The target is a SiaC family regulatory phosphoprotein domain-containing protein from Microscilla: MHLFIPQGDFSPAIYWDYTIIRLDIRGESTMENPQDFYAHLIDLLQPSLAANPCKKLELNLDLSYLNTGSQKSLYELFEFFIDQGLDAYINWWVDDAEDDYELQAIGDYTCDFPAFRVRVLQRA

The starting binder is a nanobody: QVQLVESGGGLVQAGGSLRLSCGASGTTFGGNPVGWYRQASGKQRELVASISISGKLNYADSVKGRFTISRDNAKNTVYLQMNSLKPEDTAVYYCKALLDPGDRLRSYWGQGTQVTVSS

Predicted complex (target, then binder):
């Protein structure tokens, strides 16, 4: 069973499969108020996570552009995963997996979350 | 230019207390995530305490009940109160903040302050 939210003009596509605890966030996130979008996402996730004893999460992040508000919302989403006791496995898609700037950017998010397992993948 | 500067480190006997301060220039901490890390000789740097973007306080298990992180936005300063210090708390302590002075969040680190706990 899964939920799909299609990409909007300024919002990413969301795929959520709560039987295997997989979340995909794909596209661009340029909403003027991204906090509302990601808070709604958390509200959608919370009941199925509370009902499911599985602690593993597969997270696929394929975000070609995030405005600053969306970056802060992503950090808050990571905190939500910690609060739920999830063991997150993150596939983080980038344009150039050898770019020190992109790798440092991922590290800026993930250094506060040492329990997460992060794999950086290059888009074709 | 953004700079973080720690102060308050030093030599203290086991059971003692120290208070570390981290000041920011070139920007404000605001509601952004901040934290304290430490690195003991020969070890990897580890998270000690943090204030999340939602305002939640987090602590490493080894310091829970002994250390308290706080932030005073009026003084643009982050603190680490360290009580009941143990020799294993000996390390260089680093202030870290995730700040957005431009279009993107970036980690900024202080230079570190040495804390030495004698038995």
């Amino acid at each position: 069973m899964h939920l799909f939210i299609p990409q909007g003009d300024f919002s990413p596509a969301i795929y959520w499969d709560y039987t295997i605890i997989r979340l995909d966030i794909r596209g661009e996130s340029t909403m003027e108020n991204p906090q509302d979008f990601y808070a709604h996402l958390i509200d959608l996730l919370q009941p199925s996570l509370a009902a499911n004893p599985c602690k593993k999460l597969e997270l696929n992040l394929d975000l070609s552009y995030l405005n600053t508000g969306s970056q802060k919302s992503l950090y808050e989403l990571f905190e939500f995963f910690i609060d739920q006791g999830l063991d997150a496995y993150i596939n983080w898609w980038v344009d150039d997996a050898e770019d020190d700037y992109e790798l440092q950017a991922i590290g800026d998010y993930t250094c506060d979350f040492p329990a997460f397992r992060v794999r950086v993948l290059q888009r074709a | 230019q953004v700079q973080l500067v720690e102060s308050g480190g030093g030599l203290v006997q086991a059971g003692g207390s120290l208070r570390l301060s981290c000041g920011a220039s070139g920007t404000t901490f605001g509601g952004n995530p901040v934290g304290w890390y430490r690195q003991a000789s020969g070890k990897q740097r580890e998270l000690v305490a943090s204030i999340s973007i939602s305002g939640k306080l987090n602590y490493a298990d080894s310091v829970k009940g002994r250390f308290t992180i706080s932030r005073d936005n009026a003084k643009n300063t982050v603190y680490l109160q360290m009580n009941s210090l143990k020799p294993e708390d000996t390390a260089v302590y680093y202030c870290k903040a995730l700040l957005d002075p431009g279009d993107r969040l970036r980690s900024y680190w202080g230079q570190g302050t040495q804390v030495t706990v004698s038995s």

The site is mostly helical. One stretch of the target runs from Thr68 past Tyr75 to the acidic Glu79 and Asp83. Another runs from Tyr101 past Asp108 and Asp112 into a loop at Phe113 and Pro114. Numbering is sequential along each chain and follows no antibody scheme. All structures and binding outcomes here are computed, not measured. Each round edits the parent, the best design so far.

## Round 1: L105F

What does L105F do in CDR3, where leucine rests against target Gln71 and Lys72? It is predicted to diminish binding. No reliable pose emerges, so contacts cannot explain why.

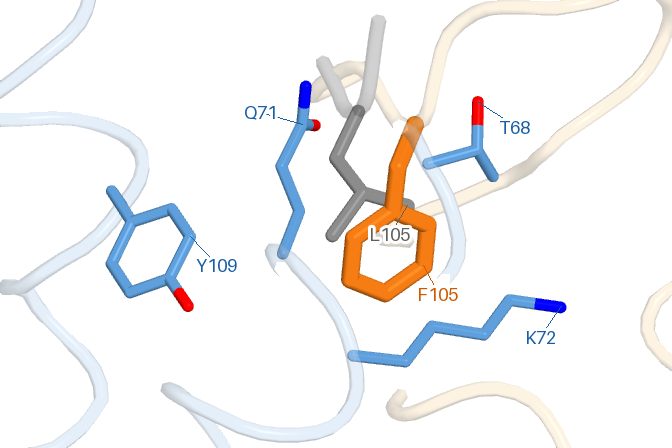
L105F, with the old side chain gray, the new one orange, and target residues including Gln71 and Lys72 blue. Here and below, any dashes link polar atoms that lie close in one sampled model; the text follows the consensus of the predictions, so the two can differ.

## Round 2: S52L

How does S52L fare in CDR2, where serine hydrogen-bonds to target Glu79? The swap is predicted to boost binding greatly and is carried forward. Leucine gives up that bond but lies against target Tyr75 and Glu79, suggesting that added nonpolar contact is worth more here.

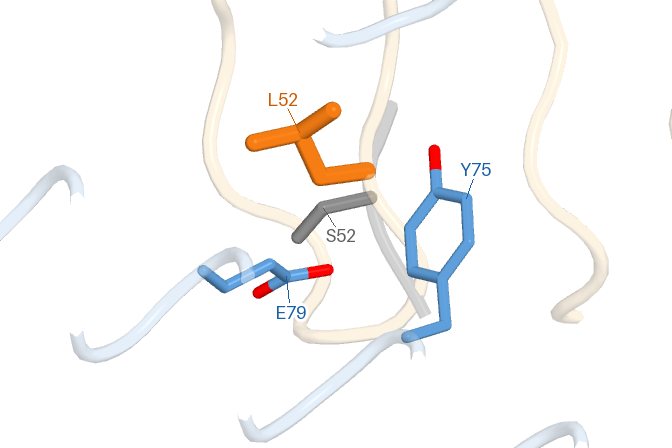
S52L beside target Tyr75 and Glu79.

## Round 3: L105R

Binder Leu105 touches target Gln71 and Lys72 and bonds to Gln71 through its backbone, so what follows from L105R? It is expected to hurt badly. Arginine only grazes target Gln71 and Asp108. With phenylalanine also disfavored, this spot seems to prefer a compact aliphatic group.

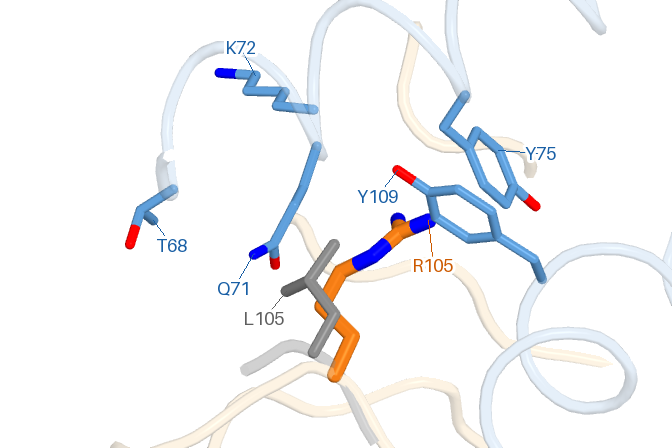
L105R among target Gln71, Lys72 and Tyr75.

## Round 4: I53A

What happens when I53A replaces a side chain lying across target Lys72, Tyr75 and Glu76? Predicted binding diminishes. Alanine keeps the backbone bond to target Glu79 but packs only against Tyr75, probably covering too little of the helix.

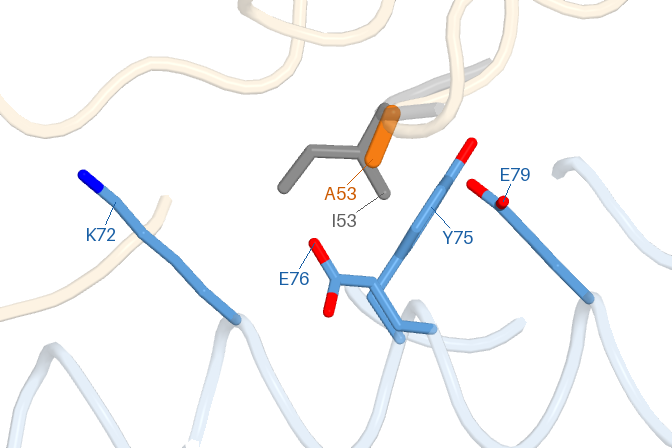
I53A with target Lys72, Tyr75, Glu76 and Glu79.

## Round 5: L52M/N58K/L98N

Binder Leu52 touches target Tyr75 and Glu79, Asn58 brushes target Asp112, and Leu98 meets target Tyr75 and Asp108. What does L52M/N58K/L98N do? The set is expected to hurt. Asn98 gains a hydrogen bond to Asp112, Lys58 finds no lasting partner, and positions 52 and 98 both leave Tyr75. Lost packing may be responsible, though no swap is isolated.

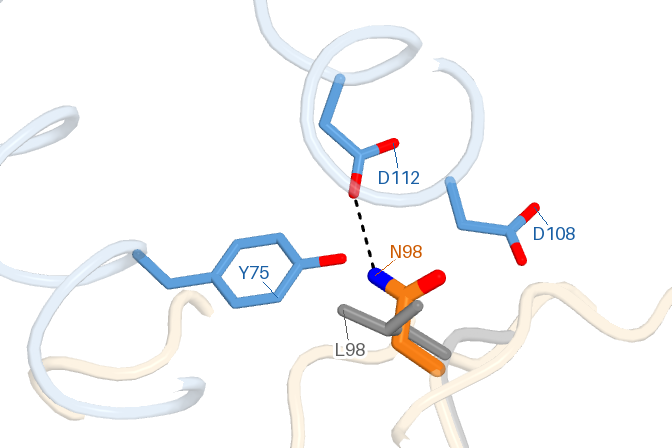
L98N near target Tyr75, Asp108 and Asp112.

## Round 6: I53F

What if I53F puts a ring where isoleucine meets target Lys72, Tyr75 and Glu76? This is expected to help, and the parent takes it on. Phenylalanine retains Lys72 and Tyr75 without adding partners. The contacts leave the gain unexplained, though a broad ring may cover those two better.

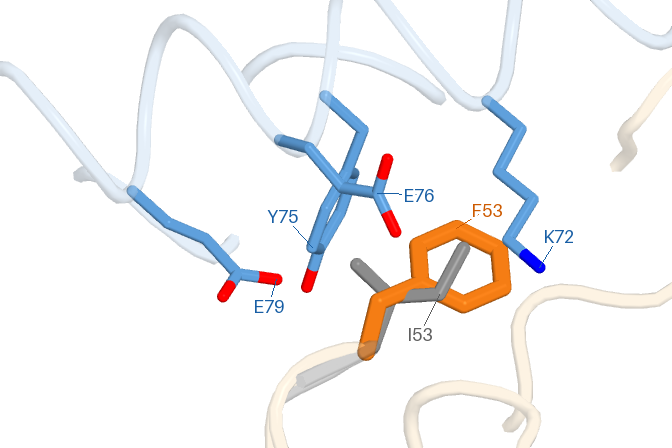
I53F with target Lys72, Tyr75, Glu76 and Glu79.

## Round 7: P33S/L52R/D100S

Binder Pro33, in CDR1, touches target Tyr75, Leu52 touches that ring and target Glu79, and Asp100 hydrogen-bonds to target Thr68. How does P33S/L52R/D100S fare? It is predicted to diminish binding sharply. Arg52 forms salt bridges with target Glu79 and Asp83, but both serines make only faint contact. The combined losses at Tyr75 and Thr68 may outweigh the new charge pairs.

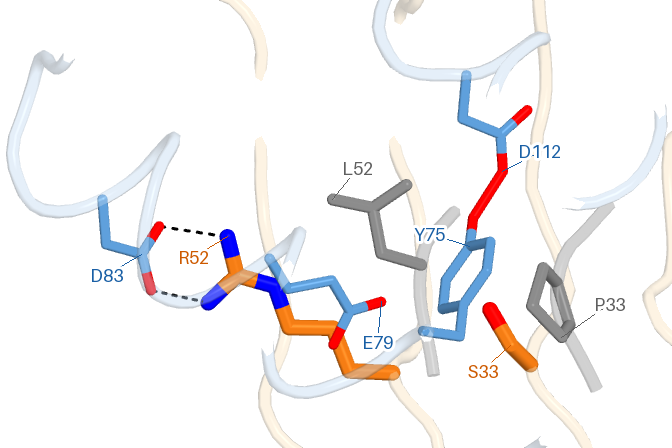
P33S/L52R with target Tyr75, Glu79, Asp83 and Asp112.

## Round 8: D100E

What comes of D100E, which lengthens the acid bonded to target Thr68? The swap is expected to hurt. Glutamate still touches Thr68 but loses the hydrogen bond, perhaps because its extra carbon misplaces the carboxylate in this parent.

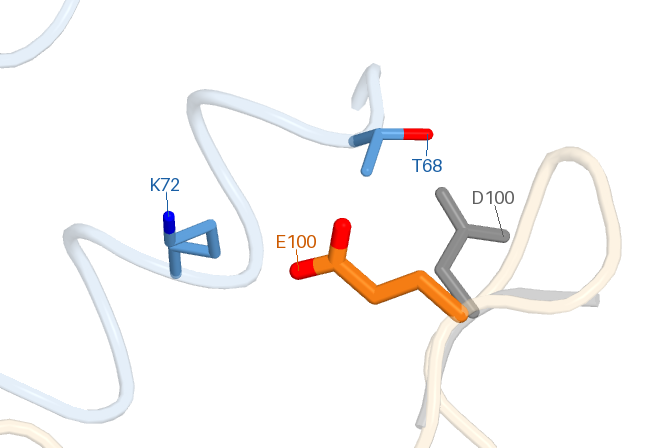
D100E beside target Thr68 and Lys72.

## Round 9: R104Y

Binder Arg104 hydrogen-bonds to target Tyr101, touches Ala105 and pairs with Asp108. What does R104Y bring? Predicted binding diminishes steeply. Tyrosine instead meets target Gln71 and bonds to Thr68 through its backbone. Removing a positive charge near this acidic helix is a plausible cost.

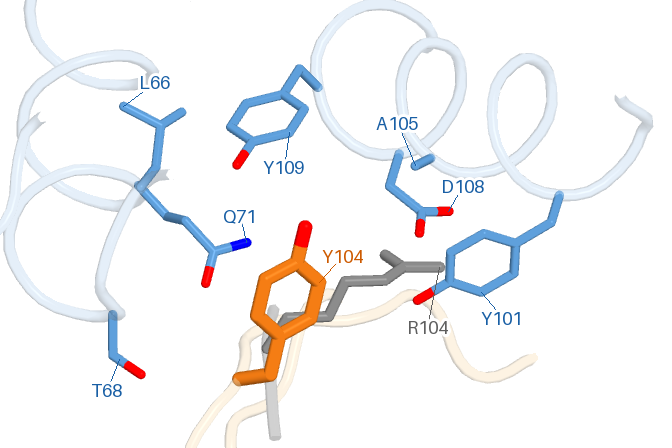
R104Y among target Thr68, Gln71, Tyr101 and Asp108.

## Round 10: D103N

How does D103N affect a position that only skims target Thr68 and Tyr101? It is expected to hurt. Asparagine sits just as loosely, near target Thr68 and Gln71, so the contacts offer no clear reason.

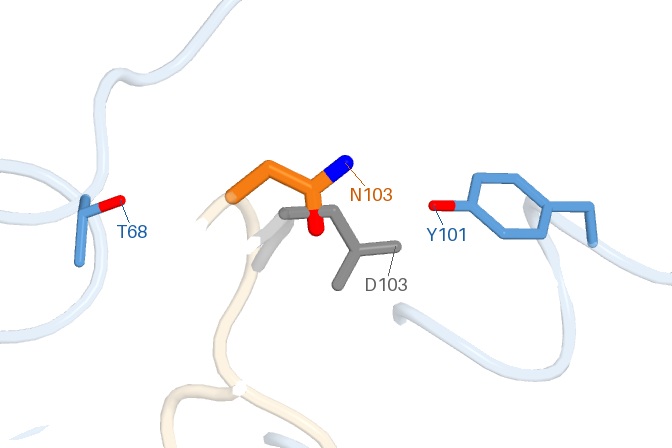
D103N near target Thr68 and Tyr101.

## Round 11: P33S/K56R/D100E

Binder Pro33 rests on target Tyr75, Lys56 pairs with target Asp83, and Asp100 bonds to target Thr68. What follows from P33S/K56R/D100E? The trio is predicted to boost binding, and all three swaps enter the parent.

Arg56 keeps the salt bridge and adds packing against target Glu79. Glu100 holds the Thr68 bond this time, while Ser33 merely brushes target Asp112. Elsewhere, binder Ser50 bonds to target Asp112, Lys96 pairs with target Asp108, and Leu52 trades target Tyr75 for Phe113. The gain may reflect this wider adjustment, and this round alone credits no single swap.

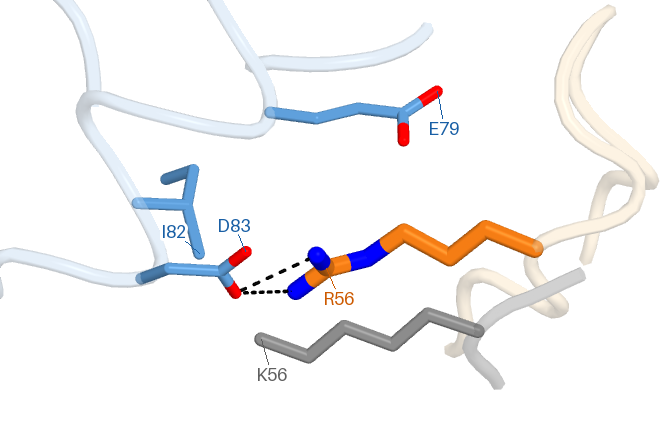
K56R beside target Glu79, Ile82 and Asp83.

## Round 12: R56K

With binder Arg56 against target Glu79 and Asp83, what does the reversal R56K do? It is expected to hurt greatly. Lysine keeps the Asp83 bridge but loses Glu79, and binder Leu52 leaves target Phe113. Since the charge is unchanged, arginine's reach and flat end group probably matter in this parent.

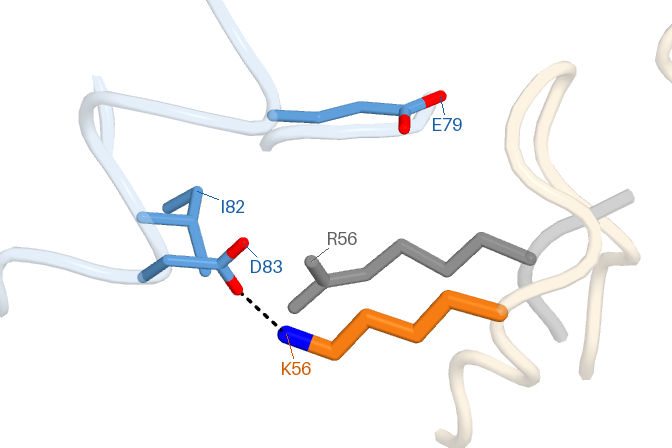
R56K beside target Glu79, Ile82 and Asp83.

## Round 13: L52F/R106F/S107T

Binder Leu52 touches target Glu79, Asp112 and Phe113, Arg106 lies on target Tyr101, and Ser107 hydrogen-bonds to target Gln104 and Asp108. What about L52F/R106F/S107T? Binding is predicted to diminish markedly. Phe52 loses Asp112, Phe106 has no stable partner, and Thr107 touches Asp108 without serine's bonds. Those missing bonds may contribute, but the three effects cannot be separated.

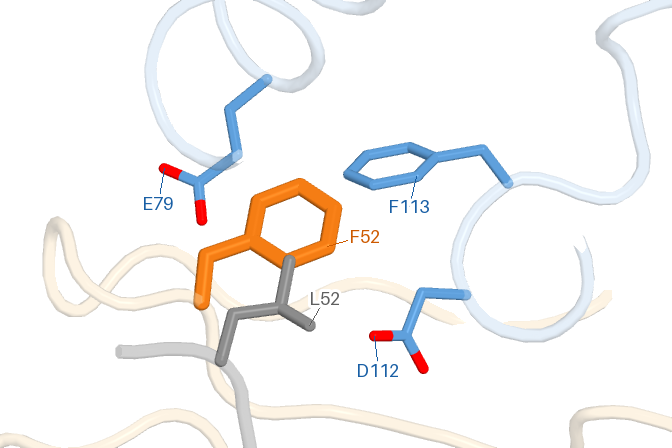
L52F with target Glu79, Asp112 and Phe113.

## Round 14: L98F

What does L98F do where leucine spans target Tyr75 and Asp108? It is expected to hurt. The ring leaves both for target Tyr109, and binder Lys96 loses its Asp108 salt bridge. The larger group seems to fit leucine's space poorly.

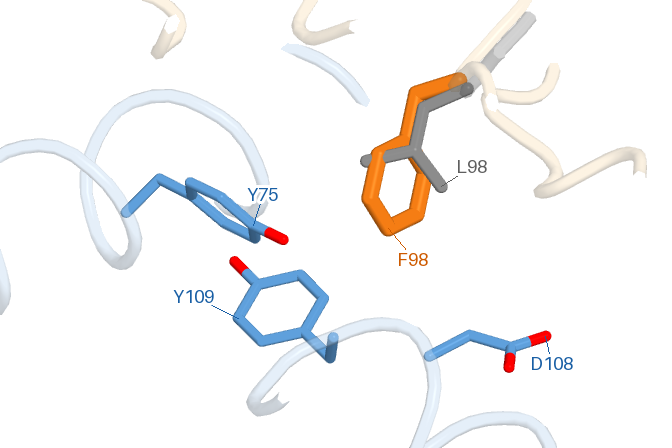
L98F among target Tyr75, Asp108 and Tyr109.

## Round 15: F53S

What happens when F53S replaces the ring on target Lys72 and Tyr75 with a hydroxyl? Predicted binding diminishes greatly. Serine hydrogen-bonds to target Glu76, and the nanobody docks differently. Together with the alanine result, this suggests that nonpolar bulk here helps seat the binder.

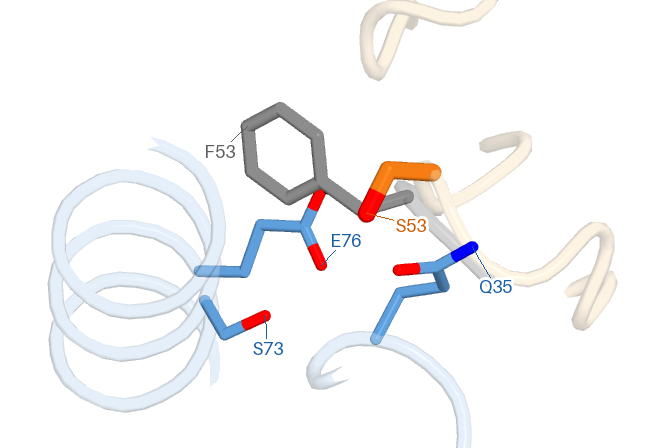
F53S with target Gln35, Ser73 and Glu76, the old binder overlaid on the new pose.

## Round 16: L98R

How does L98R fare, given leucine's contacts with target Tyr75 and Asp108? It is expected to hurt severely. Arginine keeps both partners, adding a hydrogen bond and a salt bridge. However, binder Leu105 loses its backbone bonds to target Gln71 and Tyr101, and binder Trp109 leaves target Cys111. Accommodating arginine may distort CDR3.

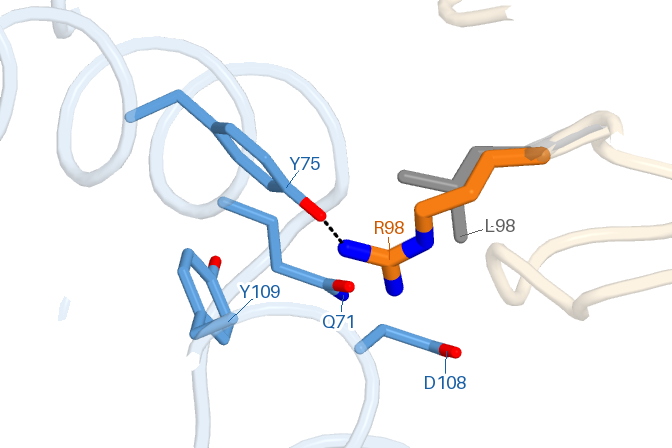
L98R among target Gln71, Tyr75, Asp108 and Tyr109.

## What this target wants

The best design carries P33S/S52L/I53F/K56R/D100E. Its interface is modelled confidently, and it is predicted to bind far better than the start: QVQLVESGGGLVQAGGSLRLSCGASGTTFGGNSVGWYRQASGKQRELVASILFSGRLNYADSVKGRFTISRDNAKNTVYLQMNSLKPEDTAVYYCKALLEPGDRLRSYWGQGTQVTVSS

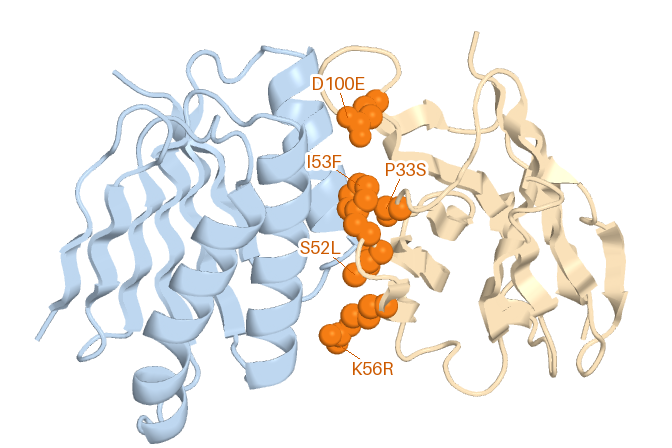
The final complex, with the target pale blue, the binder pale orange and the changed side chains as orange spheres.

In the binder's CDR2, the predictions favor Leu52 against target Glu79 and Phe113, aromatic Phe53 over target Lys72 and Tyr75, and Arg56 reaching target Glu79 and Asp83.

In CDR3, they favor leucine at 98, by target Tyr75 and Asp108, and at 105, by target Gln71 and Lys72. They also favor keeping binder Asp103, Arg104 and, less certainly, Ser107. An acid at 100 appears useful when it hydrogen-bonds to target Thr68, with glutamate favored only alongside other swaps.

The predictions disfavor small residues at 53 and either phenylalanine or arginine at 98 and 105. Even on this acidic surface, a new salt bridge is not expected to help if it costs the surrounding packing and backbone bonds.